The site on this MazG-like family protein poses a problem of mixed chemistry. Along one helical stretch, greasy leucine, valine and phenylalanine side chains alternate with polar serines and glutamines. A binder has to cover the former without burying the latter away from hydrogen-bonding partners.

Target sequence: MEIAKNIKIIDNLQCQLLSLVSQLFLSMQNSDMTTAERAEILAGIEVILYLLSEKLGVSCKTLDQKAMARIKVGILKEESNEEWKNSLLGILHHLENRI

The starting design is an 80-residue helical minibinder: SYMTIKEILEKLIKASEEEKVTEELLLELLRSAKNIEENGETEKDRKTGKALKDLLIAALRIFSNDDPEKVEKKIEEALS

Structure prediction before any mutation:
């Protein structure tokens, strides 16, 4: 029962993610979409990713640590784009303060 | 005939919300996404087509009830 319940929850989360990612792409095709509406879609994706991560055995802390490691590599590989590097540093700082 | 980016996305949203994401639908959408990747009018459209193609391949692997080997063969056929 608990295994079947988790499979059904994971399947539902995967459907929600597919819908939200599709909505994000569609928002880029629709000039009428407001910043607030796009933020709702992005927030939904973030929550779904944490929920899926937990159900798949990756704690939210571990997921954040993996994201930070990926950002650090991206910063080290970037040689010339200071704006991109500053964006990555901003996200890294945000994640470090969360933990 | 092939669908536009908007038509693909609208069908995906509807199917996902109704929990009616089927292999047949995903293969149909995949063929249209491949066409957009290859024949899209702008670089942005072609890149969007590639992203949709990759998403639909992942969705096929998740939502199909077929054996994984059959799914991969159907993907190969849709992309040929």
């Amino acid at each position: 029962m608990e295994i079947a319940k988790n499979i059904k929850i994971i399947d539902n989360l995967q459907c929600q993610l597919l819908s939200l990612v599709s909505q994000l792409f569609l928002s880029m095709q629709n000039s009428d979409m407001t910043t607030a509406e796009r933020a709702e879609i992005l927030a939904g994706i973030e929550v779904i990713l944490y929920l899926l991560s937990e159900k798949l055995g990756v704690s939210c802390k571990t997921l954040d640590q993996k994201a930070m490691a990926r950002i650090k590599v991206g910063i080290l590989k970037e040689e010339s784009n200071e704006e991109w590097k500053n964006s990555l540093l901003g996200i890294l700082h945000h994640l470090e303060n969360r933990i | 005939s092939y669908m536009t980016i908007k038509e693909i996305l609208e069908k995906l949203i509807k199917a996902s919300e109704e929990e009616k994401v089927t292999e047949e639908l995903l293969l149909e959408l995949l063929r249209s996404a491949k066409n957009i990747e290859e024949n899209g009018e702008t670089e942005k459209d072609r890149k969007t087509g590639k992203a949709l193609k990759d998403l639909l391949i992942a969705a096929l692997r998740i939502f199909s009830n077929d054996d994984p080997e059959k799914v991969e063969k159907k993907i190969e056929e849709a992309l040929s």

Every structure and outcome here is a computed prediction, with no assay behind it. Each design is made from, and compared with, the baseline, meaning the best design so far. Mutations are always in the binder, and target residues are identified as such.

## Design 1

Q: The starting design has no reliable modelled pose, so D54 in helix 3 has no known contacts. What does D54G do?

A: Computed binding goes up sharply, and this becomes the baseline. G54 has no consistent contact with the target, so the benefit is probably indirect. Removing a charged side chain may let helix 3 settle against the target or its neighbouring helices.

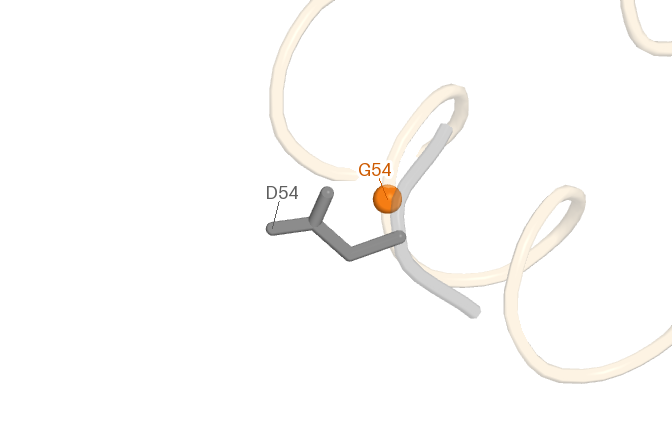
D54G, with no target residue near enough to draw; close-ups show the old side chain in gray, the new one in orange and target residues in blue. The close-ups each come from a single predicted structure, whose polar contacts are dashed; the text counts only contacts that most of the models share.

## Design 2

Q: E17 in helix 1 grazes target S19 and Q23, while L56 in helix 3 has no lasting target contact. How do E17D and L56I fare together?

A: The design is predicted to bind better, and both mutations are carried forward. D17 hydrogen-bonds to target S19, while I56 stays off the interface. The shorter acid may place its carboxylate better for the serine hydroxyl, although L56I could also contribute.

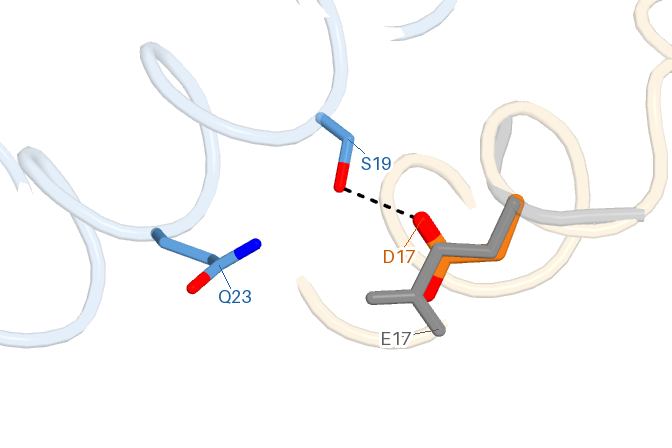
E17D beside target S19 and Q23.

## Design 3

Q: L12 in helix 1 lightly touches target L18 and S22. What follows from L12T?

A: Computed binding is about the same, so the baseline stands. T12 rests against both target residues. A methyl and a hydroxyl plausibly suit a leucine beside a serine, but the closer contact brings no clear advantage.

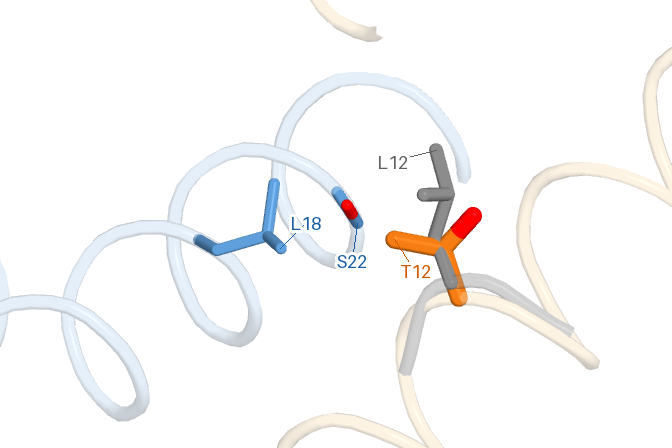
L12T with target L18 and S22.

## Design 4

Q: K6 in helix 1 brushes target L26, loop residue V21 lies against target L18, and I62 in helix 3 skims target Q14. What happens with K6I, V21P and I62L?

A: The result is a poorer predicted binder and is set aside. I6 packs against target L26 and Q29, and L62 against target Q14. However, P21 hardly reaches target L18, and binder E19 loses its hydrogen bond to target N12. Proline may reshape the loop, but the three effects cannot be separated.

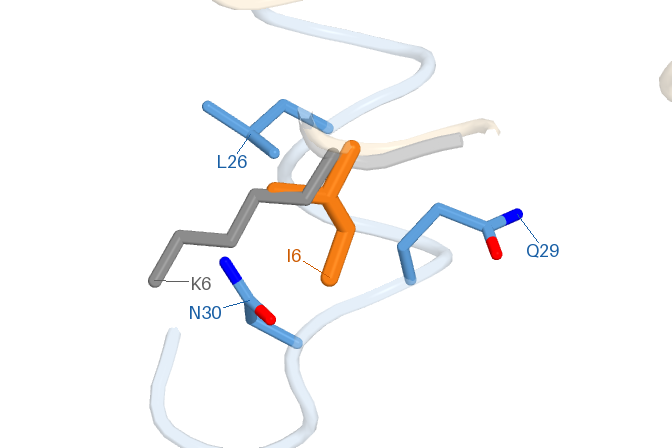
K6I near target L26, Q29 and N30.

## Design 5

Q: In helix 1, I5 sits against target Q29, and I13 against target S22 and Q23. What is the effect of I5Y with I13H?

A: Computed binding drops steeply, and the baseline is unchanged. No dependable pose remains to inspect. Both mutations replace a compact aliphatic group with a ring bearing polar atoms, and either could disrupt the fit of helix 1.

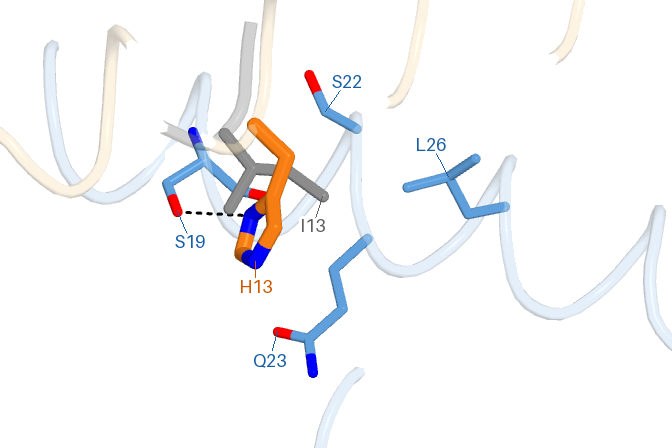
I13H with target S19, S22, Q23 and L26.

## Design 6

Q: In helix 3, T48 just reaches target Q29, and F63 nestles against target Q14, C15 and L18. How does the pair T48I and F63W do?

A: It is predicted to bind much worse and is dropped. The model cannot place the binder with confidence. Tryptophan may be too large for the space phenylalanine fills, or the loss of a hydroxyl near target Q29 may matter.

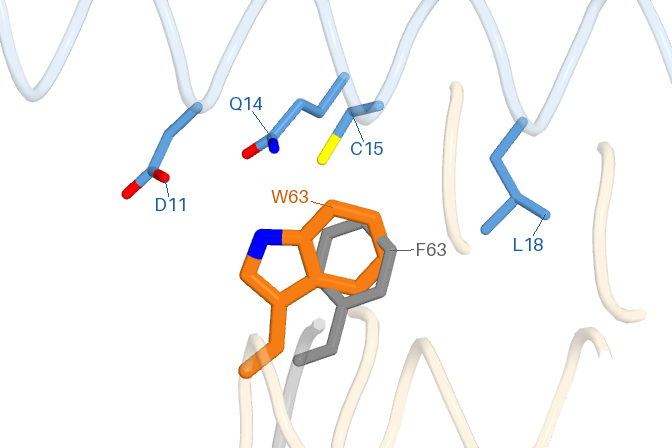
F63W among target D11, Q14, C15 and L18.

## Design 7

Q: K44 in helix 3 makes glancing contact with target M28. What does K44I change?

A: Computed binding goes down, so lysine stays. I44 has no persistent target contact. Isoleucine might seem a natural partner for methionine, but it is probably too short to reach, and it also gives up a charge that suits an exposed position.

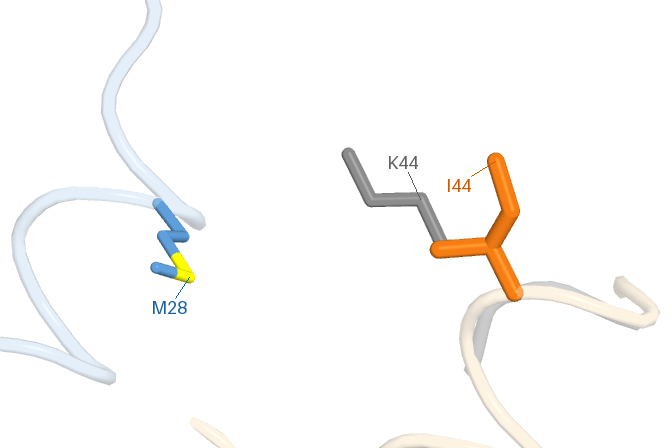
K44I near target M28.

## Design 8

Q: I5 in helix 1 packs against target Q29, while L52 in helix 3 has no regular target contact. What comes of I5V and L52F?

A: This is a far poorer predicted binder, and neither mutation is kept. Its pose is uncertain. Valine removes a little packing surface, while phenylalanine may crowd the binder's helices. Both designs that alter I5 fare badly, but each carries a second mutation.

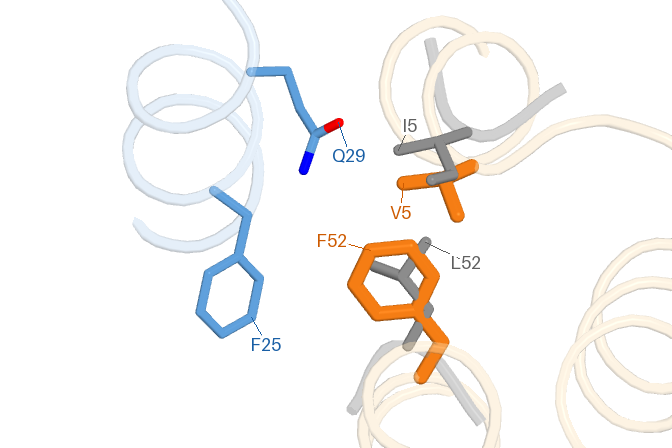
I5V and L52F with target F25 and Q29.

## Design 9

Q: L9 in helix 1 contacts target S22, F25 and L26, and A59 in helix 3 grazes target L18. How do L9M and A59N turn out?

A: Computed binding falls a long way, leaving the baseline in place. No trustworthy pose emerges. Flexible methionine may fill the leucine's niche less well, and asparagine brings a larger, polar group toward a greasy target residue. Either could be responsible.

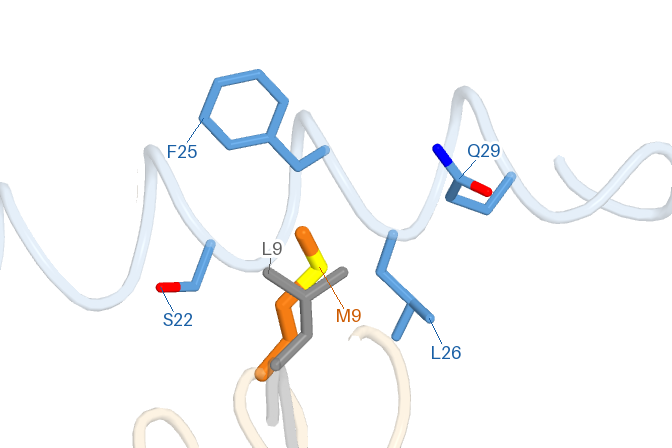
L9M with target S22, F25, L26 and Q29.

## Design 10

Q: S16 in helix 1 lies against target L18 and S19. Neither I36 in helix 2 nor L52 in helix 3 keeps a target contact. What do S16G, I36T and L52V do?

A: They give a better predicted binder, which becomes the baseline. G16 lightly touches target C15 and S19, V52 brushes target F25, and T36 remains off the interface. Smaller side chains may let the helices seat more comfortably, but these faint contacts do not explain the gain or single out one mutation.

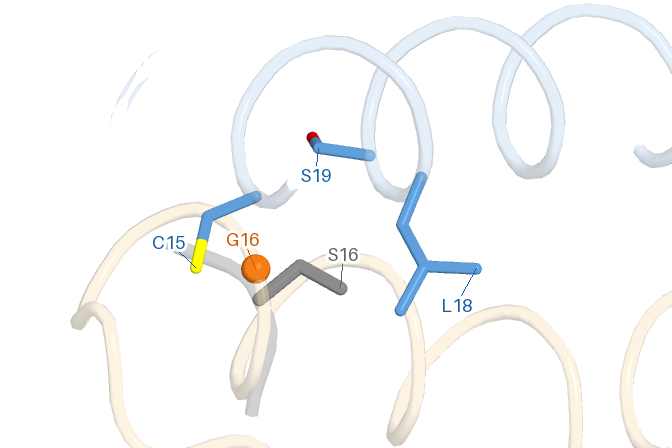
S16G beside target C15, L18 and S19.

## Design 11

Q: Loop residue E19 hydrogen-bonds to target N12 and packs against target C15. What is the result of E19G?

A: Computed binding holds roughly steady, and the baseline keeps E19. G19 retains only a faint contact with target C15. The lost hydrogen bond appears to be worth little, perhaps because water can replace it at the rim of the interface.

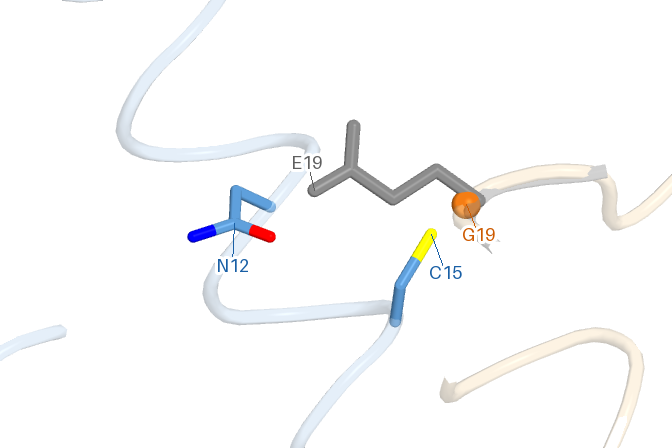
E19G with target N12 and C15.

## Design 12

Q: In helix 1, E10 skims target L26, and I13 rests on target S22 and Q23. What happens with E10W and I13Y?

A: The design is predicted to bind far worse and is not kept. W10 packs against target L26, while Y13 contacts target Q23 and L26 and forms a backbone hydrogen bond with target S19. Meanwhile, binder K6 loses its packing on target L26, and binder D17 its hydrogen bond to target S19. The large rings seem to displace existing interactions.

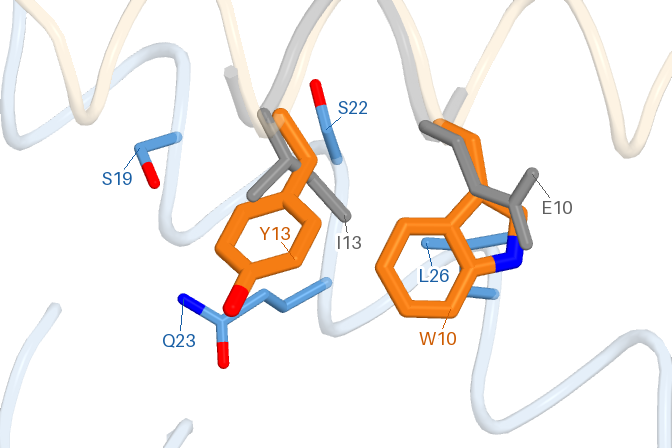
I13Y and E10W with target S19, S22, Q23 and L26.

## Design 13

Q: E19 engages target N12 and C15, whereas L60 in helix 3 and loop residue N65 have no stable target contacts. How do E19G, L60V and N65P fare?

A: Computed binding is essentially unchanged, as is the baseline. G19 only grazes target C15, and V60 and P65 stay clear of the target. Since E19G alone is neutral, the other two mutations appear to be tolerated together.

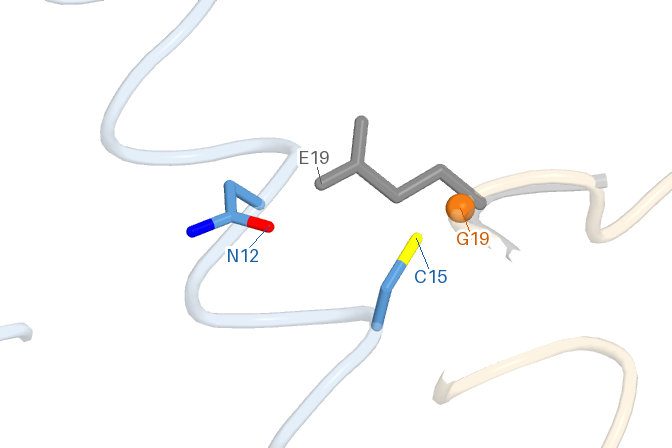
E19G beside target N12 and C15.

## Design 14

Q: A59 in helix 3 makes light contact with target L18. What does A59E do on its own?

A: Computed binding goes down heavily, so alanine stays. E59 presses against target L18, and contacts shift elsewhere. Binder V21 gains target C15, binder K44 packs against target Q29, and binder T48 hydrogen-bonds to that glutamine, while binder K6 loses target L26. Forcing a carboxylate against leucine probably costs more than the new contacts repay, which also fits the result with A59N.

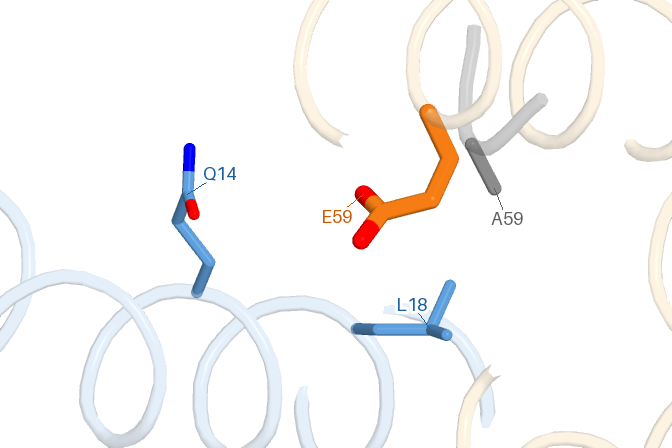
A59E with target Q14 and L18.

## Design 15

Q: In helix 1, L12 packs against target L18, and D17 hydrogen-bonds to target S19. V52 in helix 3 brushes target F25. What follows from L12R, D17P and V52L?

A: The design is a much poorer predicted binder and is discarded. It has no reliable pose. Arginine brings a long, charged group toward target L18, while proline removes the hydrogen-bonding side chain and may distort the helix. These are likelier causes than V52L, since earlier baselines dock with leucine there.

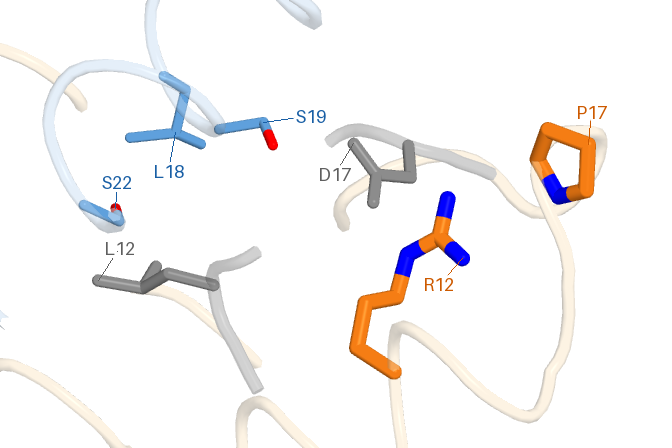
L12R and D17P, laid onto the baseline's pose, with target L18, S19 and S22.

## Design 16

Q: E19 contacts target N12 and C15, and loop residue D66 has no sustained target contact. What is the effect of E19G with D66L?

A: Predicted binding stays about level, and the baseline is retained. G19 again just touches target C15. L66 finds no partner on the target, which probably explains why its added hydrophobic surface brings nothing.

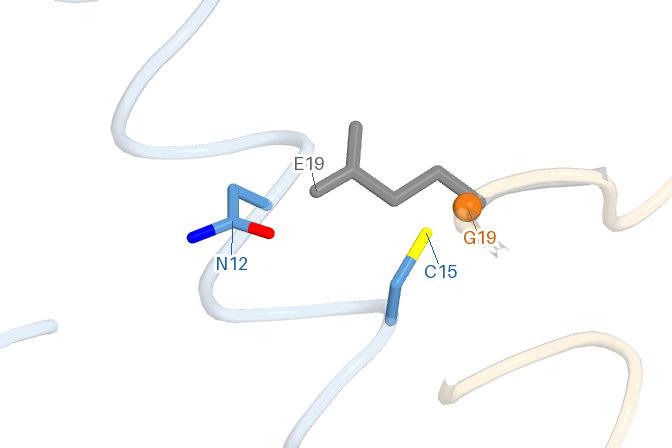
E19G near target N12 and C15.

## What this target wants

The best design overall is design 10, which carries S16G, E17D, I36T, L52V, D54G and L56I. It has a confidently modelled interface and is predicted to bind far better than the starting design.

Final sequence: SYMTIKEILEKLIKAGDEEKVTEELLLELLRSAKNTEENGETEKDRKTGKAVKGLIIAALRIFSNDDPEKVEKKIEEALS

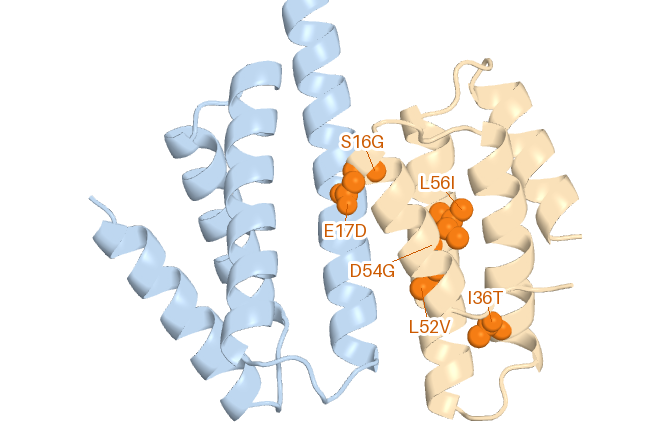
The whole final complex, with the target in pale blue, the binder in pale orange and side chains that differ from the start as orange spheres.

The predictions favor moderately sized hydrophobic side chains over target L18, V21, F25 and L26. From helix 1, binder L9 covers target S22, F25 and L26, I13 meets target S22 and Q23, and K6 lies against target L26. Binder L12 and V21 both pack on target L18. From helix 3, binder L55 spans target L18, V21 and F25, and A51 meets target F25, though neither is varied here. Binder I62 and F63 rest on target Q14, with F63 also reaching target C15 and L18.

Among polar contacts, the predictions favor a short acid at binder position 17, facing target S19, although that evidence comes from combined mutations. The hydrogen bond from binder E19 to target N12 appears dispensable. Elsewhere in the binder, they favor glycine over aspartate at 54, alanine at 59 and lysine over isoleucine at 44.

The clearest thing to avoid is a larger, charged residue at binder position 59, beside target L18. Rings at binder position 13, tryptophan at 63, arginine at 12, proline at 17 or 21 and replacements for I5 or L9 are also suspect, though each appears only alongside other mutations. Throughout, computed binding seems to depend more on a comfortable fit than on extra contacts.